# Mutating a minibinder against DNA polymerase III subunit gamma/tau

The target is DNA polymerase III subunit gamma/tau from Actinomycetes, possibly a single domain of it.

Target sequence: MDNLEAPTPQTSGSDLTLDAIKAEWNQLLDQLESRSRTLWLIFFDARLASFDGEVLKLDFRDADKFSTSHDFAFVRDQSKLAILEEIALSIYKVPIKIEVLEFNK

Starting binder and first template: SKLEKEELAEEEELRLLELLIASHAVNLVQRYENGEILEIEEEEYKTRVRRFKKSLGEELVERMFSIVRRNPGNPEKAMEEIMAVGGLSLQ

Here is the predicted structure of the unmutated complex.
């Protein structure tokens, strides 16, 4: 037995796909809501835009579509994203980074 | 000082909660009823509406949606009216 055998693509990485993430996303949102209704309201209307095997990008264009006097981008901060990442780890069993697609003012 | 900071954080969180609720009520109705092209599929949109109702209560959500529908093209006025109702209900 030696190291000449190539490791499988899954030895250290994840074969998790965007579709697999989407399939369990409502369970993630349920857990988020059980911690805080405000956190759930912040994130529940996100579109899961892309996943490259490490980073999930969230898109809030639909949630922000009709301008009001308020810009909710500032409430989607790193401490709240870390909570999503914690819950995602418990559901998907692999670490996922979660980032928001955003534009600076 | 610790009590004052905690009370300010609670007031700010309640206001954020009310703003989020009102903004979602506006966006959920206006996206669907305006025939806007949605980034998400219609079935996912219907699921979000159902979960919104389950989370906040069907009666409150139906009141908010009614406010949005009677203010077509004026989401800011709809939001202001919802805030008046939501503030009474949430406080």
């Amino acid at each position: 037995m030696d190291n000449l055998e190539a490791p499988t693509p899954q030895t250290s990485g994840s074969d998790l796909t965007l579709d697999a993430i989407k399939a369990e996303w409502n369970q993630l949102l349920d857990q988020l809501e059980s911690r805080s209704r405000t956190l759930w309201l912040i994130f529940f209307d996100a579109r899961l835009a892309s996943f490259d095997g490490e980073v999930l990008k969230l898109d809030f264009r639909d949630a922000d579509k009709f301008s009001t006097s308020h810009d909710f981008a500032f409430v989607r901060d790193q401490s709240k994203l870390a909570i999503l990442e914690e819950i995602a780890l418990s559901i998907y069993k692999v670490p996922i980074k979660i980032e928001v697609l955003e534009f600076n003012k | 000082s610790k009590l004052e900071k905690e009370e300010l954080a609670e007031e700010e969180e309640l206001r954020l909660l009310e703003l989020l609720i009102a903004s979602h009520a506006v966006n959920l109705v206006q996206r669907y009823e305006n025939g806007e092209i949605l980034e998400i599929e219609e079935e996912e949109y219907k699921t979000r509406v159902r979960r919104f109702k389950k989370s906040l209560g069907e009666e409150l959500v139906e009141r908010m949606f009614s406010i949005v529908r009677r203010n077509p093209g004026n989401p800011e006025k709809a939001m202001e009216e919802i805030m008046a109702v939501g503030g009474l209900s949430l406080q």

Every structure and binding outcome here is computed rather than measured.

## V26F+I40Y

Problem: Evaluate binder mutations V26F+I40Y: better, worse, or equivalent?

Solution: A worse binder is predicted, so the template stays. F26 rests against target F66, which valine only grazed, but Y40 largely gives up isoleucine's packing on target R47. Either mutation could be responsible.

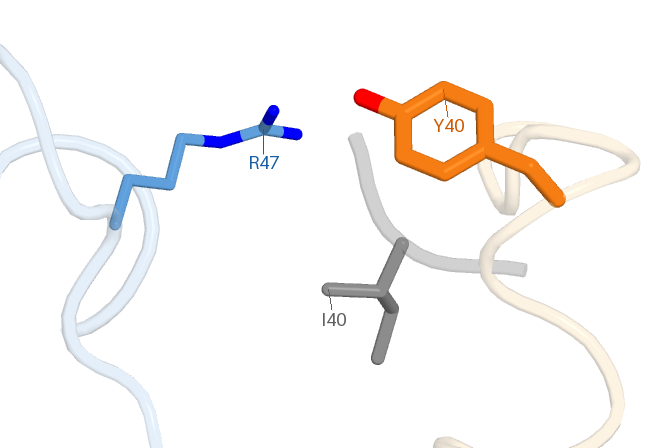
I40Y beside target R47, with the old binder overlaid on the new pose; close-ups show old side chains gray, new ones orange and target residues blue. The close-ups each come from a single predicted structure, whose polar contacts are dashed; a bond that most other predictions lack is treated as absent in the text.

## E39P+P75E

Problem: After E39P+P75E, does binding go down?

Solution: No, predicted binding stays about level, and the template is unchanged. Proline, lacking a backbone NH, loses E39's backbone hydrogen bond and packing with target D62. E75 newly reaches target F66, perhaps compensating.

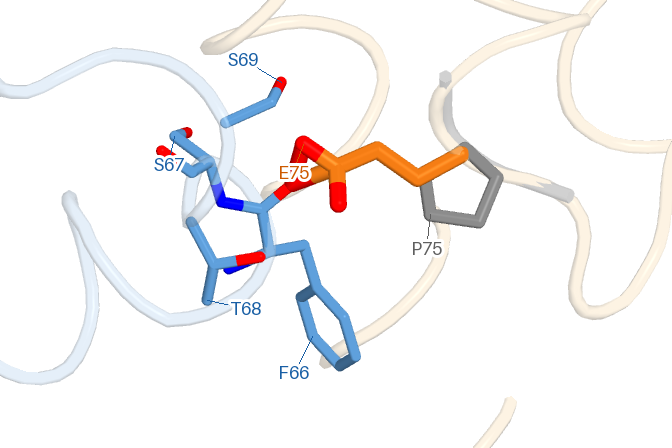
P75E with target F66, S67, T68 and S69.

## H24F+V26Y

Problem: How does H24F+V26Y alter the interaction?

Solution: The modelled interaction is diminished, and neither mutation is kept. F24 lies against target F44 and D45 but cannot make histidine's hydrogen bond to the target L41 backbone. Y26 meets target F66, whose backbone loses its hydrogen bond with binder N27. Either lost bond may matter.

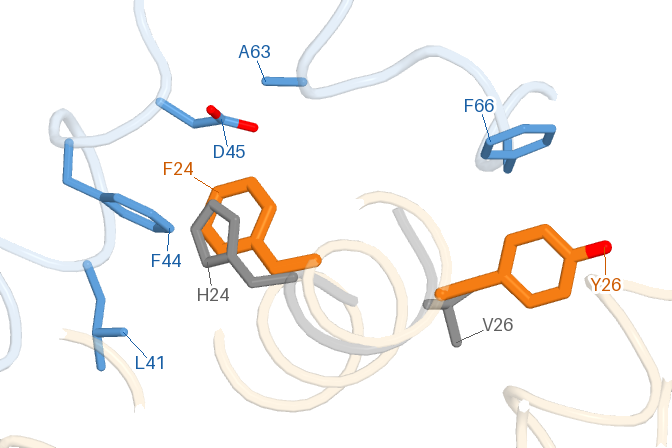
H24F+V26Y with target L41, F44, D45 and F66.

## Q30L

Problem: Would Q30L tighten or loosen the grip on the target?

Solution: Tighten it, by prediction, and this variant becomes the template. Both side chains touch target F66 from the first helix, but nonpolar leucine probably suits that ring better than a polar amide does. Binder E39 also gains a salt bridge to target R47.

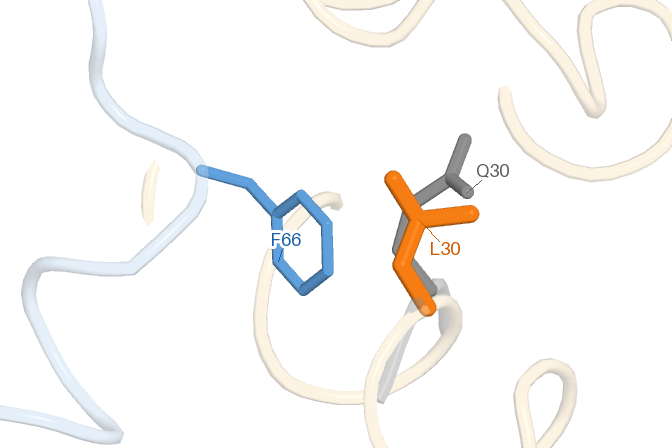
Q30L beside target F66.

## F52M

Problem: Is the F52M variant better, worse, or equivalent?

Solution: Predicted binding is far worse, so F52 stays. Its ring, on the second helix, sits against target L41 and F44, whereas methionine only brushes target W40 and F44. The salt bridge to target R47 also disappears. This hydrophobic patch seems to need a broad, rigid partner.

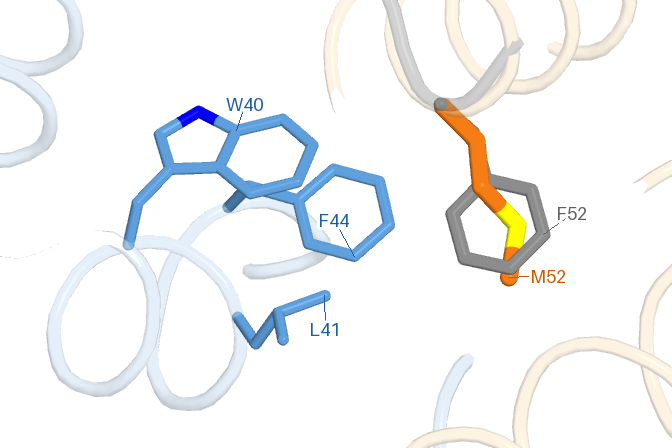
F52M with target W40, L41 and F44.

## E12A+E36L

Problem: Does binding fall after E12A+E36L?

Solution: No, predicted binding rises, and both mutations join the template. In the binder's loop, L36 trades a salt bridge with target K65 for packing against target K65 and F66. Position 12 makes no steady contact before or after, so L36 is the likelier contributor, though it is not tested alone.

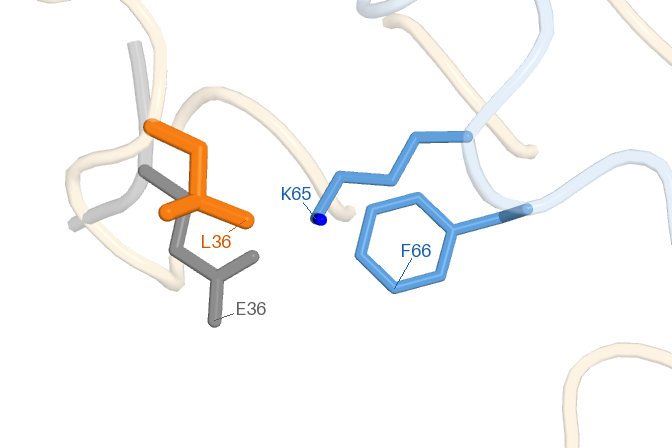
E36L with target K65 and F66.

## E76I

Problem: What does E76I do to the interaction?

Solution: It leaves the computed interaction essentially unaltered, and E76 stays. Either side chain leans on target T68 from the fourth helix, suggesting little need for charge here. New contacts from binder E13 and L16 to target T38 bring no evident benefit.

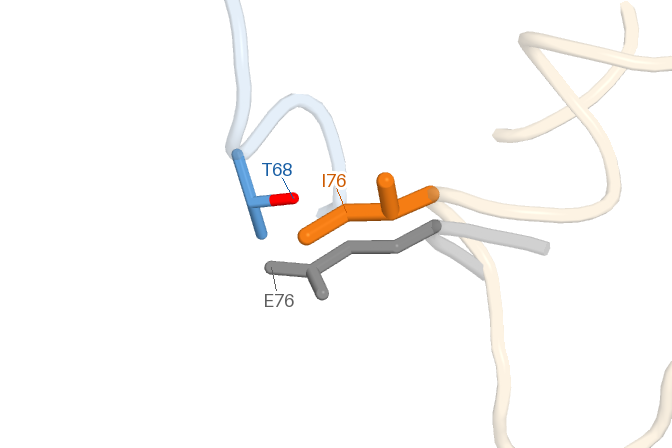
E76I beside target T68.

## R31K

Problem: Would R31K tighten or loosen the grip?

Solution: Loosen it, the prediction says, so R31 remains. Lysine preserves the salt bridge to target D45 and packing on target D62, but loses the hydrogen bond to the latter's backbone. Arginine's branched tip apparently serves both partners in a way that charge alone cannot.

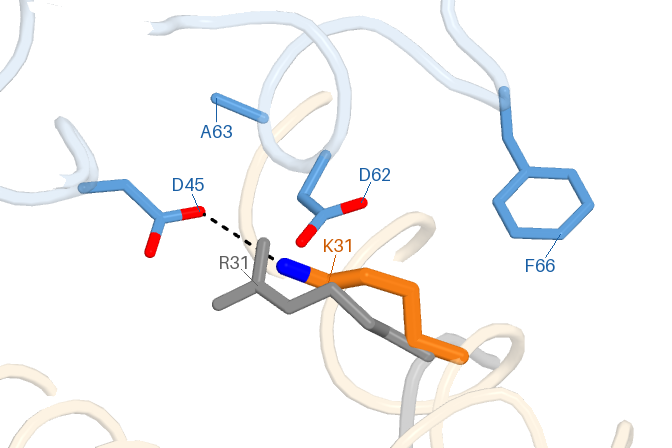
R31K with target D45, D62, A63 and F66.

## L17M+M79F

Problem: Evaluate L17M+M79F: better, worse, or equivalent?

Solution: A better binder is predicted, and both mutations are carried forward. Where leucine touched target L41, the longer M17 also reaches target R37 and T38. F79 settles against target H70, which methionine hardly met. Either gain may outweigh the packing lost between binder H24 and target L41, and binder L56 and target R37.

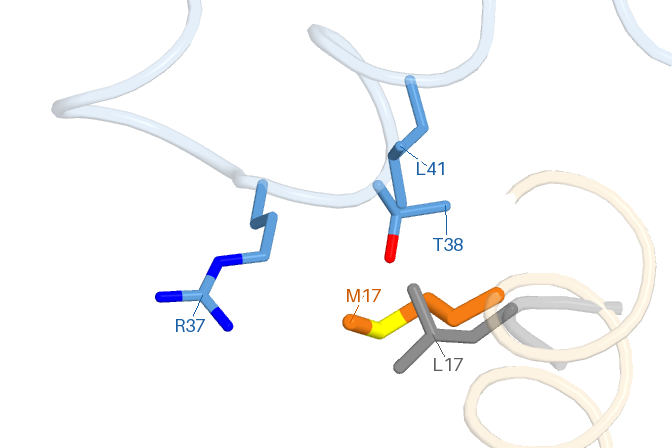
L17M with target R37, T38 and L41.

## N27H+E76F

Problem: After N27H+E76F, does binding drop?

Solution: Yes, predicted binding drops sharply, and the template stands. N27 hydrogen-bonds to the target backbone at A63, K65 and F66; histidine loses the K65 bond, and binder R31 loses its bond to target D62. F76 adds packing on target F66. Disturbed backbone bonding is a plausible cause, but the mutations are not separated.

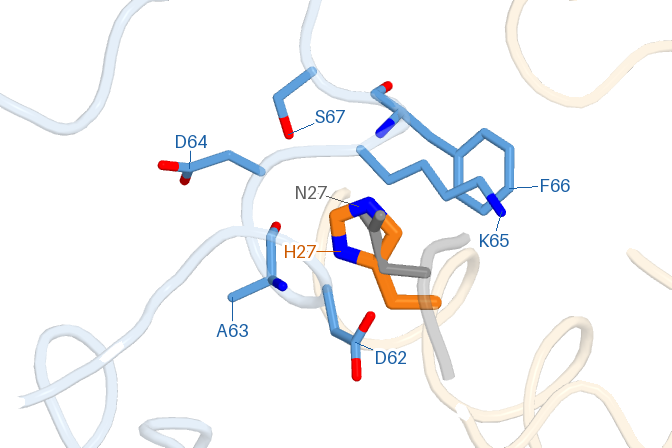
N27H with target residues D62 through S67.

## F79R

Problem: How does F79R change the interaction?

Solution: The modelled interaction weakens, so F79 is retained. Arginine still contacts target H70 and adds a hydrogen bond to target S69, but binder N27 loses packing on target A63, and binder E41 its salt bridge to target R47. An aromatic ring may suit the histidine better.

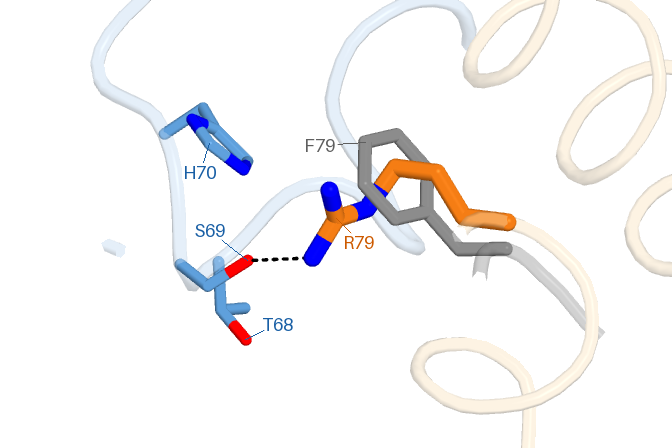
F79R with target T68, S69 and H70.

## E13D+S89A

Problem: Would E13D+S89A tighten or loosen the hold?

Solution: Neither, by prediction, and the template stays. The shorter D13 keeps the hydrogen bond to target T38 but loses the packing there, while A89 gains a backbone hydrogen bond to target R37. These changes may cancel.

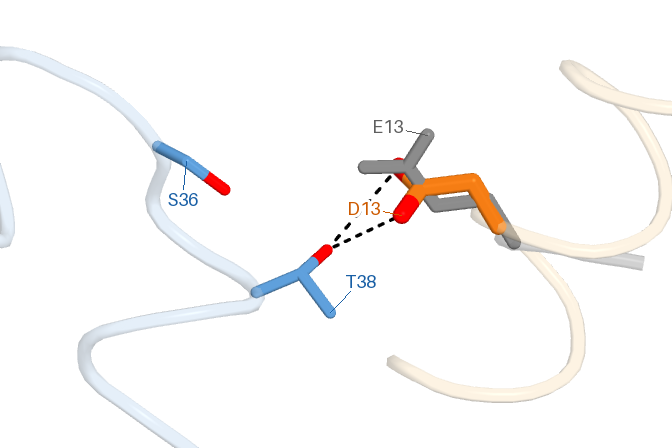
E13D with target S36 and T38.

## L16I+L20I

Problem: Is L16I+L20I better, worse, or equivalent?

Solution: Binding is expected to be worse, so both leucines remain. L16 packs against target F72 and V75, whereas I16 merely skims target F74 and V75. I20 keeps target F72 but loses target L41 and I42. Branching nearer the backbone probably fits this surface less well.

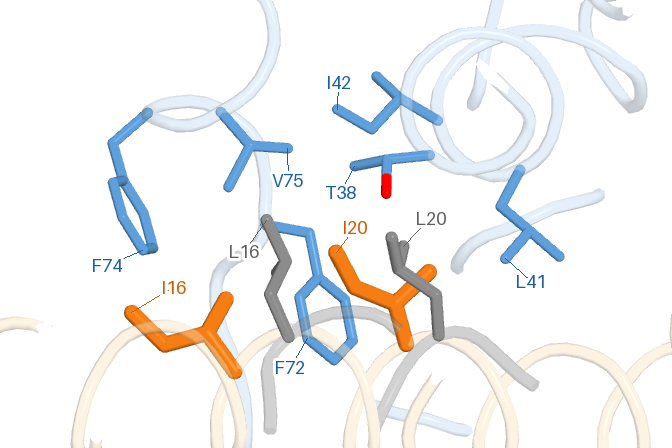
L16I+L20I with target L41, I42, F72, F74 and V75.

## L19A+M83K

Problem: Does binding decline with L19A+M83K?

Solution: No, predicted binding holds roughly steady, and neither mutation is adopted. A19 retains target F72 but loses target H70, which K83 now grazes. Binder E76 gains a hydrogen bond to target S69. Bulk at position 19 may be dispensable, or its loss offset.

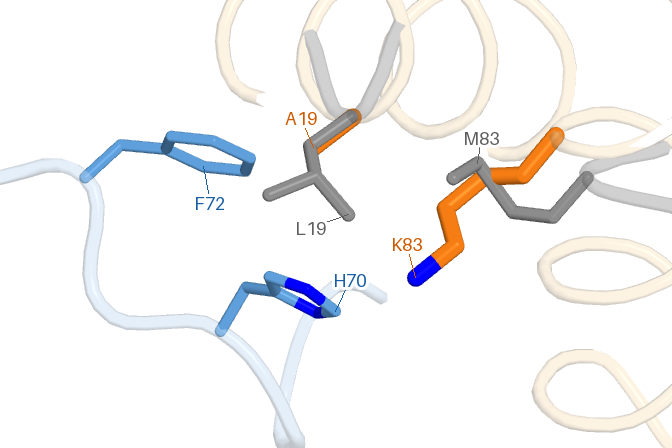
L19A+M83K with target H70 and F72.

## L30W

Problem: How does L30W affect the interaction?

Solution: The computed interaction is diminished, and L30 stays. Tryptophan still lies against target F66, but binder E41 loses its salt bridge to target R47, and binder R51 its packing on target N26. Despite new packing elsewhere, the large ring may shift the binder unfavorably.

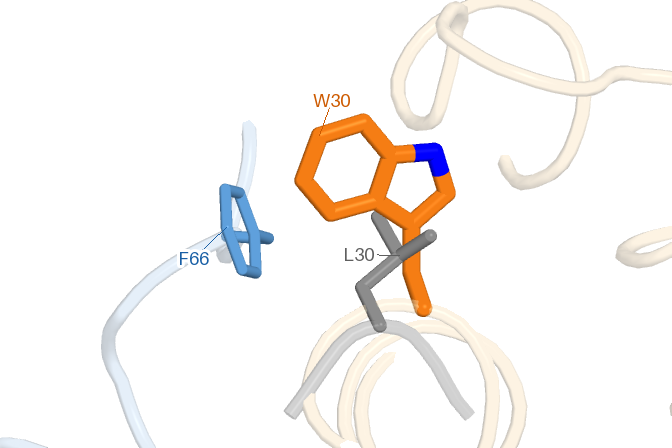
L30W beside target F66.

## L20M+R31K

Problem: Would L20M+R31K tighten or loosen the grip?

Solution: The predicted grip loosens, and the template is unchanged. M20 preserves leucine's contacts with target L41, I42 and F72, while K31 again lacks the hydrogen bond to the target D62 backbone. R31K is unfavorable alone and could explain this result, leaving methionine's effect uncertain.

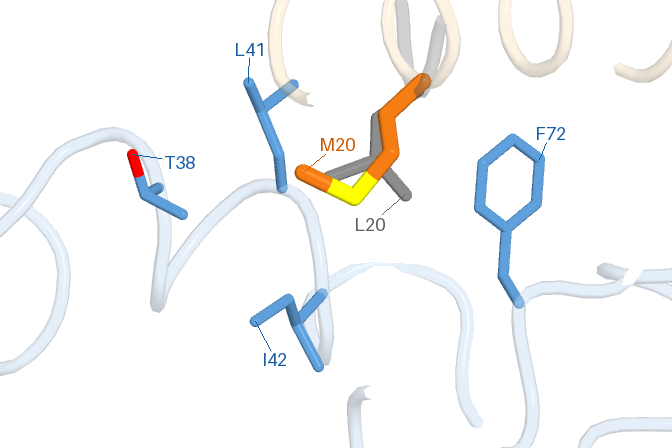
L20M with target T38, L41, I42 and F72.

## What this target wants from a binder

The best design carries E12A+L17M+Q30L+E36L+M79F and is predicted to bind far better than the start, with a confidently modelled interface.

Final sequence: SKLEKEELAEEAELRLMELLIASHAVNLVLRYENGLILEIEEEEYKTRVRRFKKSLGEELVERMFSIVRRNPGNPEKAFEEIMAVGGLSLQ

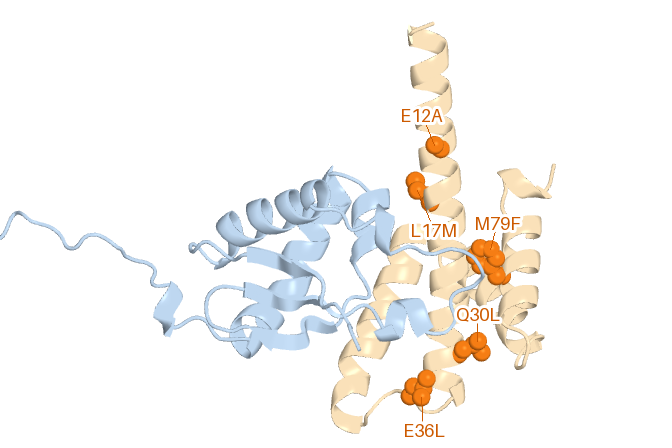
The final complex, with the target pale blue, the binder pale orange and side chains that differ from the start as orange spheres.

The predictions favor nonpolar side chains of particular shapes: leucines at binder positions 16 and 20 against target F72, leucine at 30 against target F66, and phenylalanine at 52 against target W40 and F44. Binder M17, L36 and F79 extend this packing, although each arrives with a second mutation.

They also favor keeping polar groups that bond to the target's backbone: binder H24 to target L41, binder N27 to target A63, K65 and F66, and binder R31 to target D62. Salt bridges link binder R31 and R48 to target D45, and binder R51 to target D30.

The predictions argue against binder W30, K31, M52 and R79 individually. The evidence against I16, I20, F24, H27, Y40, F76 and aromatics at 26 comes only from paired mutations. Above all, avoid assuming that similar charge or hydrophobicity can replace a side chain's shape.